Side-chain changes in a minibinder for MazG

The target is MazG nucleotide pyrophosphohydrolase from Lactobacillales.

Target sequence: MRKNEYLALVAMEECAEIQQALSKALRFGFDDHHPSRADETNEEQLLTEFYQLTAMIEEMQNRGIIAGFAQDKIEQVKQNKIEKVYKYMEYSKANGLIE

Starting binder: MTPEERRRDREARRELRELLRRHQRNLDRYFAEVGALSDEQARRFMPRPLSEREAREAEAVRQRSREADDRFIAEHRAIVSQIYGAFRRS

Backbone model:
């Protein structure tokens, strides 16, 4: 197995953890926890897995596997996403789809 | 590239495809299971006062979801172990 494939597979598994943490949070609440893991909430799991994924993406950038974005591009991507999300929330509220 | 290097590369490509399929199966099974259980919860128990028996039945459905969560994590850990093993052999 090549190193770039190894790092990408690890990153892929962190994505799976993020999806599970969000599923559990939506079903049981962000402040809920597994009965056998009373010290880790679904929120704490989500944040842990998110930063573990961020670490894998940054390591891939540091090793030249992916080029990455300049900081102003990163900020633009984040801002555009937030604007789109709230635009659809306002549309949905105006049309009676959400409150 | 030597014949030995080509053989190792073919083995690595096969293991990569197997890991991708294993990953996808774990996700697909998990979200199908928890989706079906969420639908069952909504159909059987939403939204009305529940009897003591109905409350126990609703909790049993939630417990099945927690068991699906545990199965997902167990398979995820096995996939990660396989990824480590594949890297160590390379």
């Amino acid at each position: 197995m090549r190193k770039n494939e190894y790092l990408a597979l690890v990153a892929m598994e962190e994505c799976a953890e993020i999806q599970q943490a969000l599923s559990k949070a939506l079903r049981f609440g962000f402040d809920d926890h597994h009965p056998s893991r009373a010290d880790e909430t679904n929120e704490e799991q989500l944040l842990t897995e998110f930063y573990q994924l961020t670490a894998m993406i940054e390591e891939m950038q540091n090793r030249g596997i992916i080029a990455g974005f300049a900081q102003d591009k990163i900020e633009q991507v984040k801002q555009n996403k937030i604007e789109k999300v709230y635009k659809y929330m306002e549309y949905s509220k105006a049309n009676g789809l959400i409150e | 590239m030597t014949p030995e290097e080509r053989r190792r590369d073919r083995e690595a490509r096969r293991e990569l495809r197997e890991l991708l399929r294993r990953h996808q199966r774990n996700l697909d099974r998990y979200f199908a299971e928890v989706g079906a259980l969420s639908d069952e919860q909504a159909r059987r128990f939403m939204p009305r006062p529940l009897s003591e028996r109905e409350a126990r039945e609703a909790e049993a459905v939630r417990q099945r979801s927690r068991e699906a969560d545990d199965r997902f994590i167990a398979e995820h850990r096995a996939i990660v172990s396989q990824i480590y093993g594949a890297f160590r052999r390379s």

All structures and binding changes described here are computed predictions, not measurements.

Problem 1. The starting binder's Ala86, in helix 2, rests against the target's Met1. What does the bulkier A86I do?

Solution. The predicted effect is negative, so the starting design remains the current lead. Ile86 still reaches only Met1. Elsewhere, the binder's Tyr84 replaces its His23 in hydrogen bonding to target Glu13, and packing against target Ala16 and Gln20 is reduced. The added bulk may shift the binder without finding a new partner.

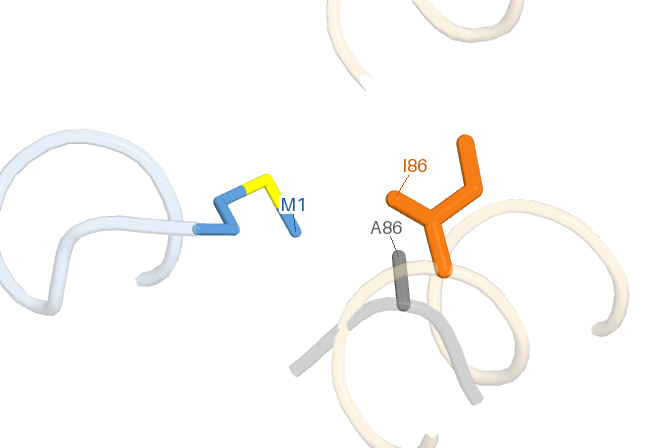
A86I beside target Met1, with the old side chain gray, the new one orange and target residues blue. Each close-up shows one of several predicted models, with close polar atoms joined by dashes; the description keeps to bonds found in a majority of the models.

Problem 2. Val80, also in binder helix 2, touches target Glu13. How does V80F fare?

Solution. Predicted affinity increases, and this variant becomes the current lead. Phe80 covers both Met12 and Glu13 of the target, probably filling space that valine leaves open. The binder's Tyr84 also gains target Val10 and takes over the hydrogen bond to Glu13, although contact with target Ala16 is lost.

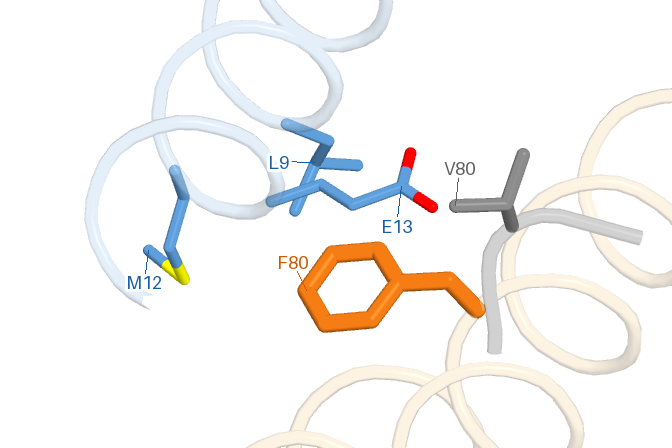
V80F with target Leu9, Met12 and Glu13.

Problem 3. Arg62 in binder helix 2 lies against target Phe28. What follows from R62Y?

Solution. The modelled interaction gets much weaker, and Arg62 stays. The variant cannot be placed reliably on the target, so there are no contacts to explain the drop.

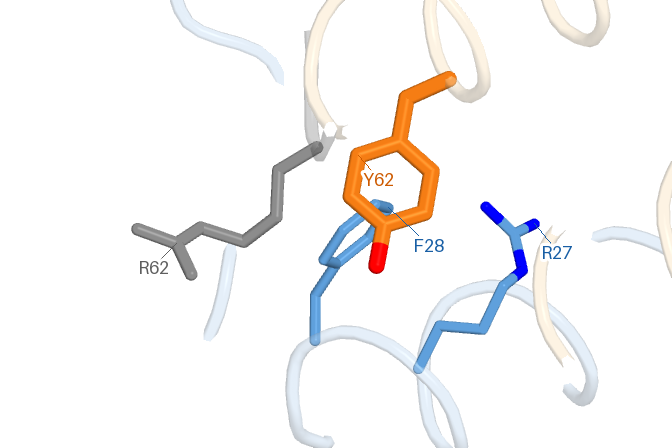
R62Y laid onto the earlier design's pose, near target Arg27 and Phe28.

Problem 4. In the current lead, the terminal Ser90 has no lasting contact with the target. Does S90Q matter?

Solution. Predicted affinity is essentially unchanged, and serine is retained. Gln90 touches target Met1 and hydrogen bonds to its backbone, but a link between two chain ends may be too mobile to add much.

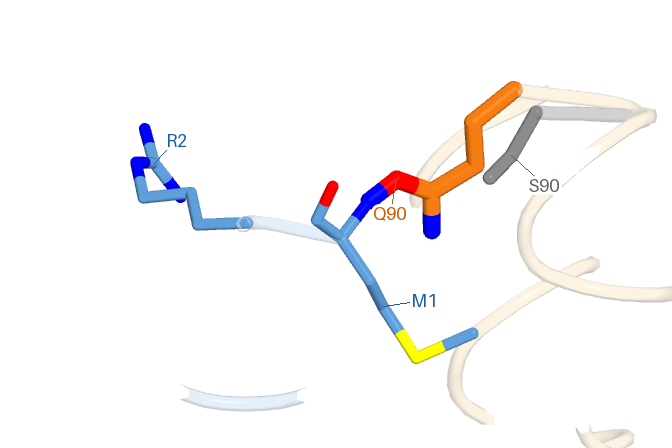
S90Q with target Met1 and Arg2.

Problem 5. Asp9, in helix 1 of the current lead, has no regular target partner. What does D9E change?

Solution. The predicted effect is neutral, so Asp9 stays. The longer Glu9 hydrogen bonds to the backbone of target Met1, again suggesting that this terminus offers little reward for polar contacts.

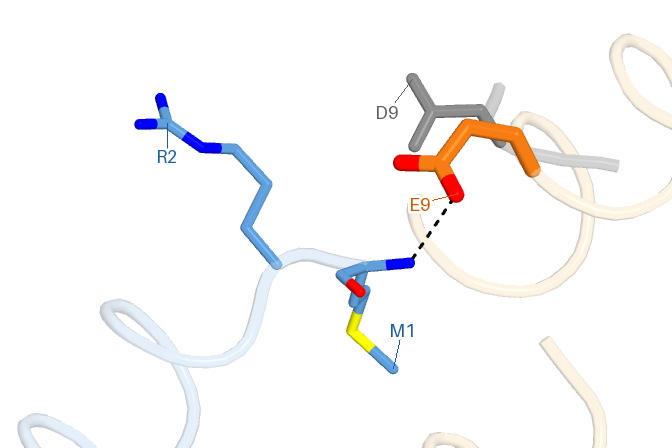
D9E with target Met1 and Arg2.

Problem 6. Ile73 in binder helix 2 only grazes target Glu17 and Gln20. What happens with I73S?

Solution. The mutation is predicted to boost binding, making V80F/I73S the current lead. Ser73 hydrogen bonds to target Gln20. A small hydroxyl group probably suits this polar patch better than a loosely packed hydrocarbon.

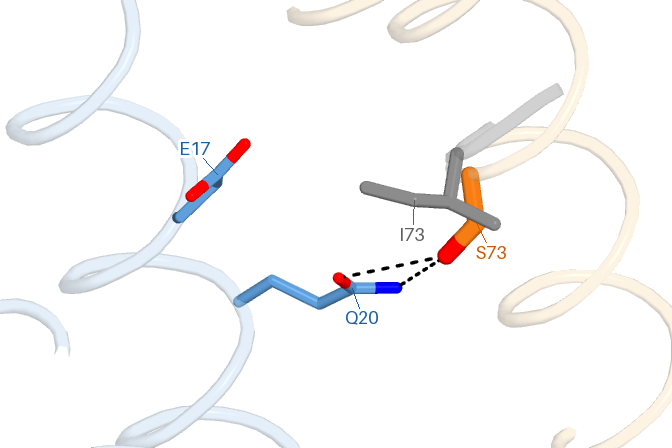
I73S with target Glu17 and Gln20.

Problem 7. Leu16 in binder helix 1 sits against target Met1 and Leu9. How does L16F compare?

Solution. Predicted affinity decreases, and leucine stays. Phe16 keeps target Leu9 but loses Met1, while binder Tyr30 picks up target Ser23. The rigid ring may fit this hydrophobic spot less well than a branched chain.

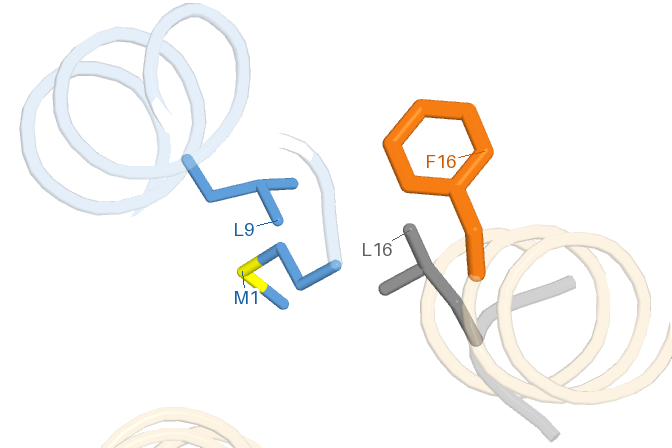
L16F with target Met1 and Leu9.

Problem 8. Phe31 in binder helix 1 leans on target Gln19. What comes of adding a hydroxyl through F31Y?

Solution. The modelled interaction gets weaker, so the mutation is dropped. Tyr31 trades packing for a hydrogen bond to Gln19. Despite new contacts with target Ser23 and Met1, binder Ser65 loses its hydrogen bond to target Arg27. Nonpolar packing seems the better use of position 31.

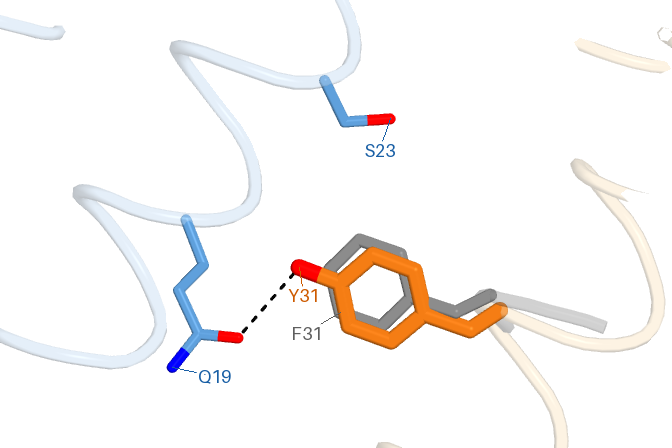
F31Y with target Gln19 and Ser23.

Problem 9. This round puts a charged side chain in place of the same ring on target Gln19. What does F31R do?

Solution. The predicted effect is strongly negative, and Phe31 remains. Arg31 finds no stable partner. As with tyrosine, lost packing is the likely cost, this time without a hydrogen bond in exchange.

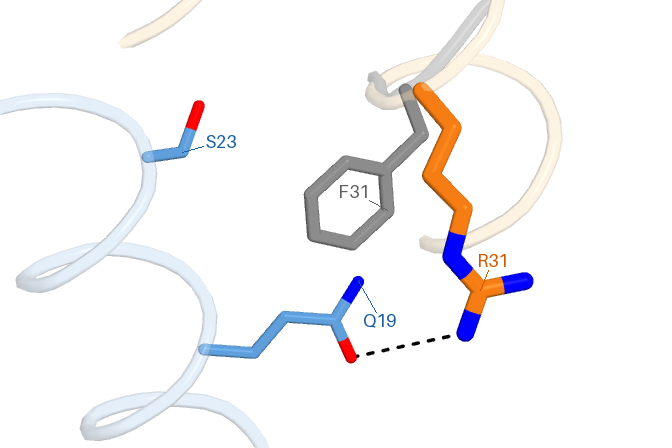
F31R with target Gln19 and Ser23.

Problem 10. Phe87, near the end of binder helix 2, contacts target Met1, Arg2 and Tyr6. How does F87R fare?

Solution. It is predicted to diminish binding and is set aside. Arg87 holds none of those contacts, although binder Ile83 now reaches Met1 and Tyr6. A positive charge plausibly sits poorly near the target's Arg2 and Lys3.

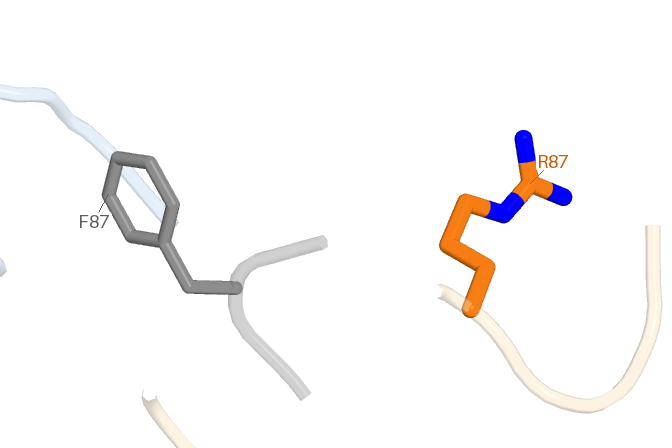
F87R, with the old binder laid onto the new pose and no target residue close enough to draw.

Problem 11. His76 in binder helix 2 lies against target Glu13 and Glu17 and hydrogen bonds to the latter. What is the effect of H76S?

Solution. Predicted affinity decreases, so histidine stays. Ser76 makes no lasting contact, probably being too short to reach the glutamates. The salt bridge from binder Arg66 to target Asp32 also disappears.

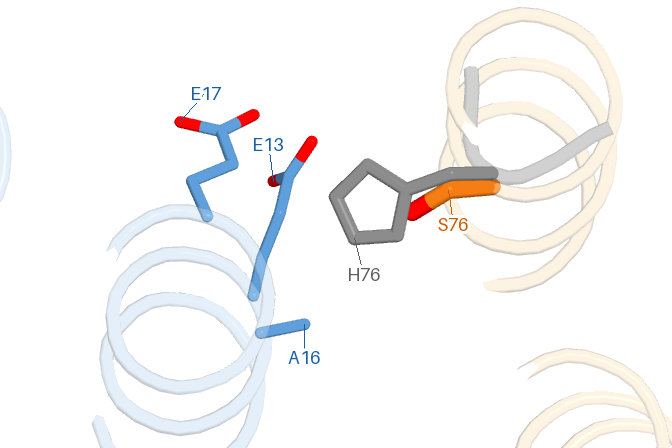
H76S with target Glu13, Ala16 and Glu17.

Problem 12. Asp69 in binder helix 2 forms a salt bridge with target Arg27, touches Lys24 and shares a backbone hydrogen bond with Gln20. What does D69E do?

Solution. The predicted effect is negative, and Asp69 is kept. Glu69 preserves these contacts and adds a hydrogen bond to Gln20, but its neighbours rearrange. Binder Ser65 lets go of target Arg27, and binder Arg66 loses target Phe28 and Asp32, the latter pairing with binder Arg62 instead. The extra length seems to disturb a closely fitted network.

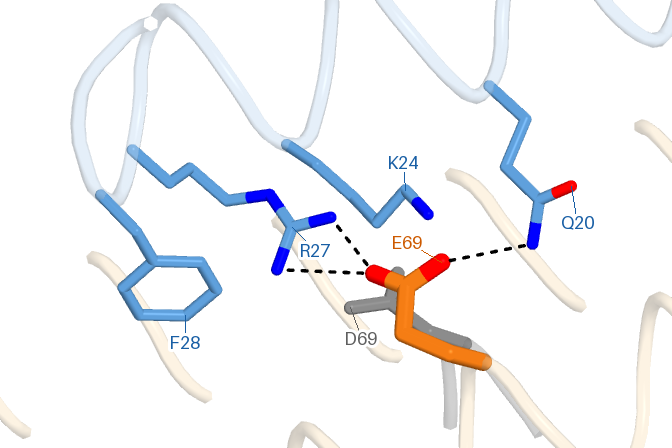
D69E with target Gln20, Lys24, Arg27 and Phe28.

Problem 13. This round returns to binder Phe87, which meets target Met1, Arg2 and Tyr6. What about F87Y?

Solution. The modelled interaction holds about level, leaving the current lead in place. Tyr87 contacts target Met1, Lys3 and Tyr6. Together with F87R, this suggests that the aromatic ring matters and a hydroxyl is tolerated.

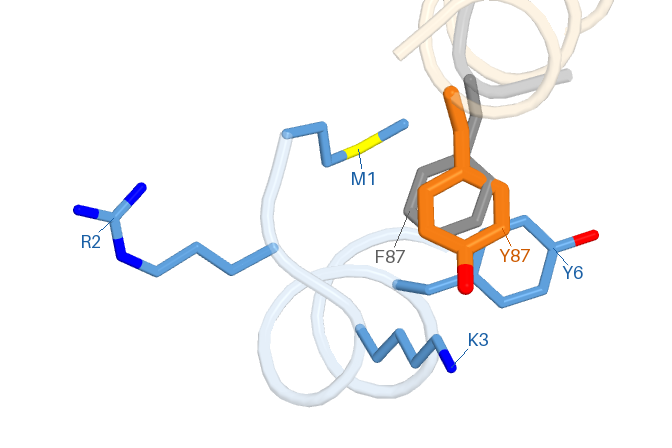
F87Y with target Met1, Arg2, Lys3 and Tyr6.

Problem 14. Phe72 in binder helix 2 presses against target Gln20. How does F72L compare?

Solution. Predicted affinity decreases sharply, and Phe72 stays. Leu72 still touches Gln20, but the binder's His23, Tyr30 and Ser65 lose contacts with target Met12, Gln20 and Arg27, respectively. The ring may brace both binder helices against the target.

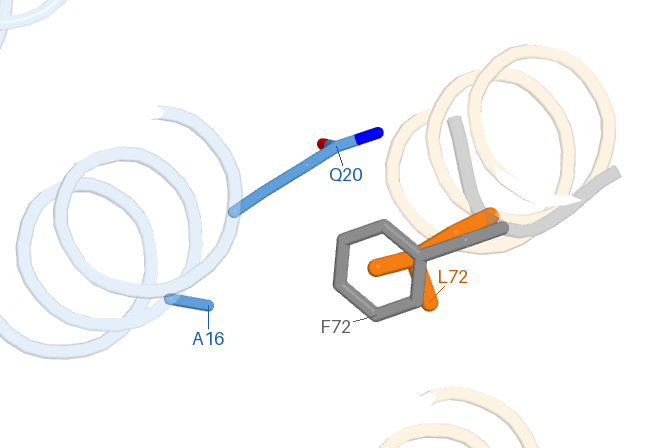
F72L with target Ala16 and Gln20.

Problem 15. Binder His76 spans target Glu13 and Glu17. What happens with the larger ring of H76Y?

Solution. The modelled interaction gets far weaker, so His76 remains. Tyr76 touches target Ala16 and Glu17 and hydrogen bonds to Gln20, giving up Glu13 and the bond to Glu17. Links to target Arg27 and Asp32 also break. Given the serine result, histidine's size and hydrogen bonding appear matched to these glutamates.

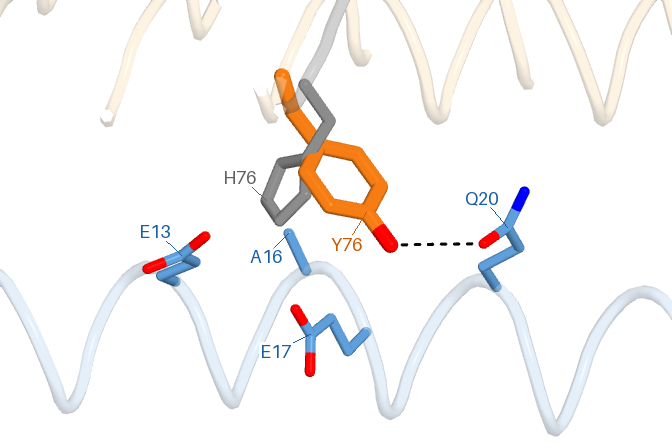
H76Y with target Glu13, Ala16, Glu17 and Gln20.

Problem 16. Pro49 lies in a binder loop and has no persistent target contact. Does P49E make a difference?

Solution. Predicted affinity stays about the same, and proline is retained. Glu49 does not engage the target either, which probably explains the result.

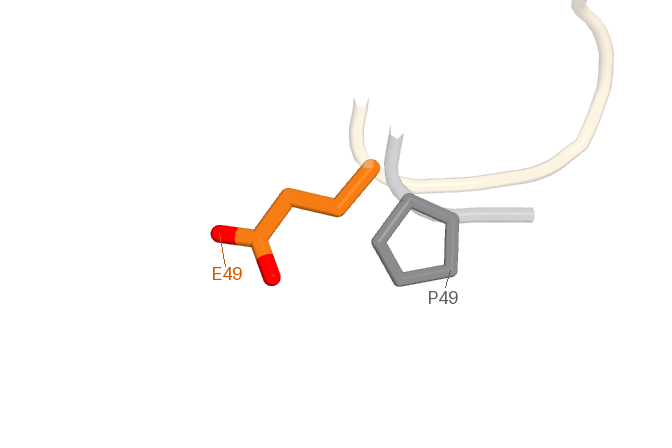
P49E, with no target residue close enough to draw.

Problem 17. Arg66 in binder helix 2 rests on target Phe28 and forms a salt bridge with Asp32. What follows from R66F?

Solution. It is predicted to diminish binding greatly and is discarded. Phe66 contacts target Phe28, His34 and Pro35, while binder Arg62 takes over Asp32. Apparently neither makes up for the original charge pair.

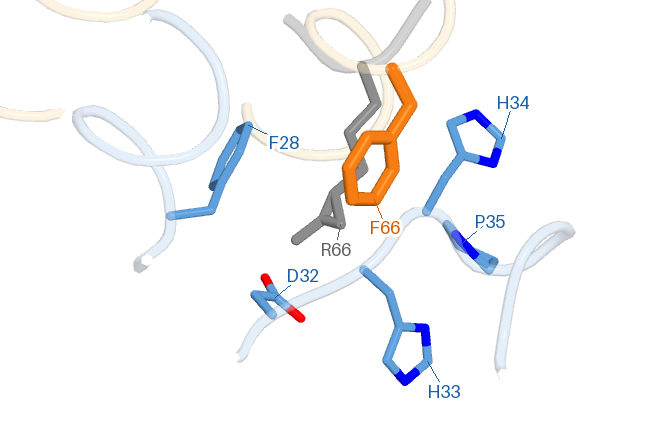
R66F with target Phe28, Asp32, His33, His34 and Pro35.

Problem 18. Tyr30 in binder helix 1 lies on target Gln20 and hydrogen bonds to Arg27. What does Y30N do?

Solution. The predicted effect is strongly negative, so Tyr30 stays. Asn30 keeps neither contact, and binder Ser65 also loses its bond to Arg27. Asparagine is polar but probably lacks the necessary reach and surface.

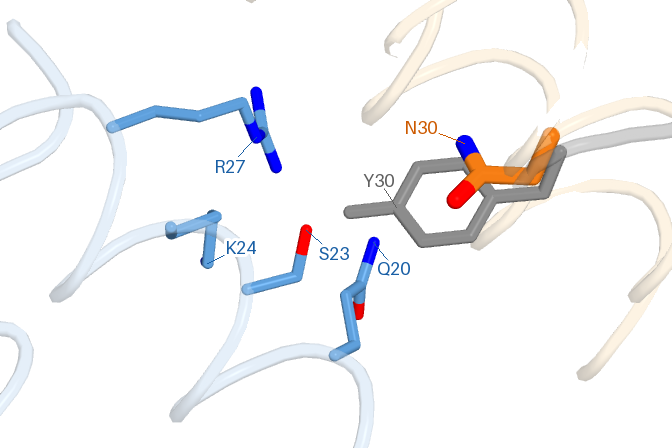
Y30N with target Gln20, Ser23, Lys24 and Arg27.

Problem 19. Ser65 in binder helix 2 hydrogen bonds to target Arg27. How does S65Y fare?

Solution. Predicted affinity decreases steeply, and serine is kept. No trustworthy arrangement of the complex emerges, so crowding by the large ring is only a guess.

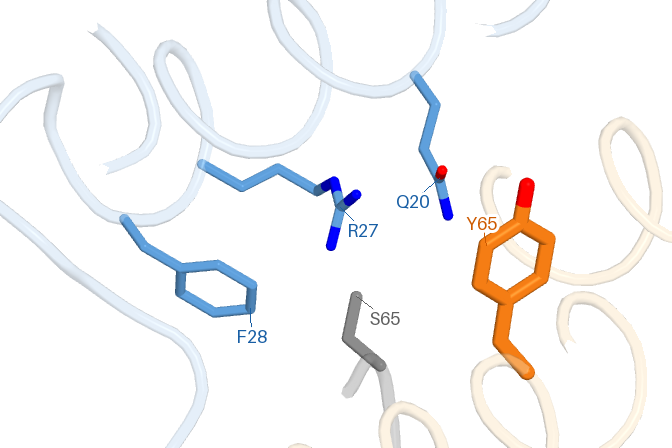
S65Y laid onto the earlier design's pose, near target Gln20, Arg27 and Phe28.

The best design overall carries V80F/I73S. Its interface is confidently modelled, and its predicted binding is far stronger than that of the starting design.

Final binder: MTPEERRRDREARRELRELLRRHQRNLDRYFAEVGALSDEQARRFMPRPLSEREAREAEAVRQRSREADDRFSAEHRAIFSQIYGAFRRS

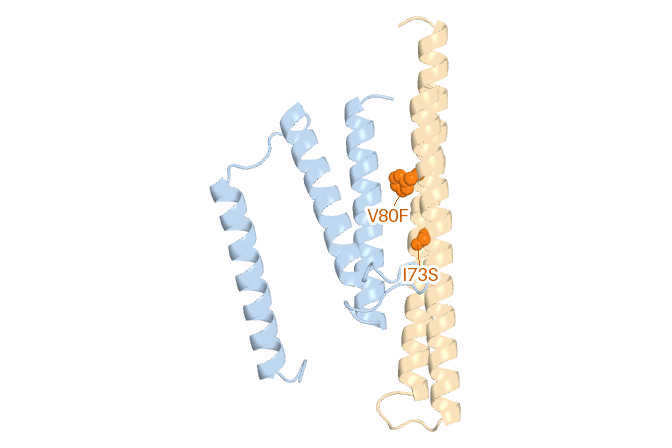
The final complex, with the target pale blue, the binder pale orange and the side chains changed by V80F/I73S as orange spheres.

The predictions favor a binder that surrounds the target's Gln20 and Arg27 with closely sized side chains: tyrosine at 30, phenylalanine at 72, aspartate at 69 and serines at 65 and 73. Arginines at 62 and 66 suit the region of target Phe28 and Asp32, and histidine at 76 suits target Glu13 and Glu17. Further packing comes from phenylalanine at 80 over target Met12 and Glu13, phenylalanine at 31 on target Gln19, leucine at 16 on target Leu9, and phenylalanine or tyrosine at 87 beside target Tyr6.

They disfavor removing the rings at binder positions 30, 31, 72, 76 and 87, swapping the arginines at 62 and 66 for aromatics, and adding bulk at 16, 31, 65, 69, 76 or 86. New hydrogen bonds to the target's N-terminus bring no predicted gain, and an added contact elsewhere seldom helps if it unsettles the network around target Arg27.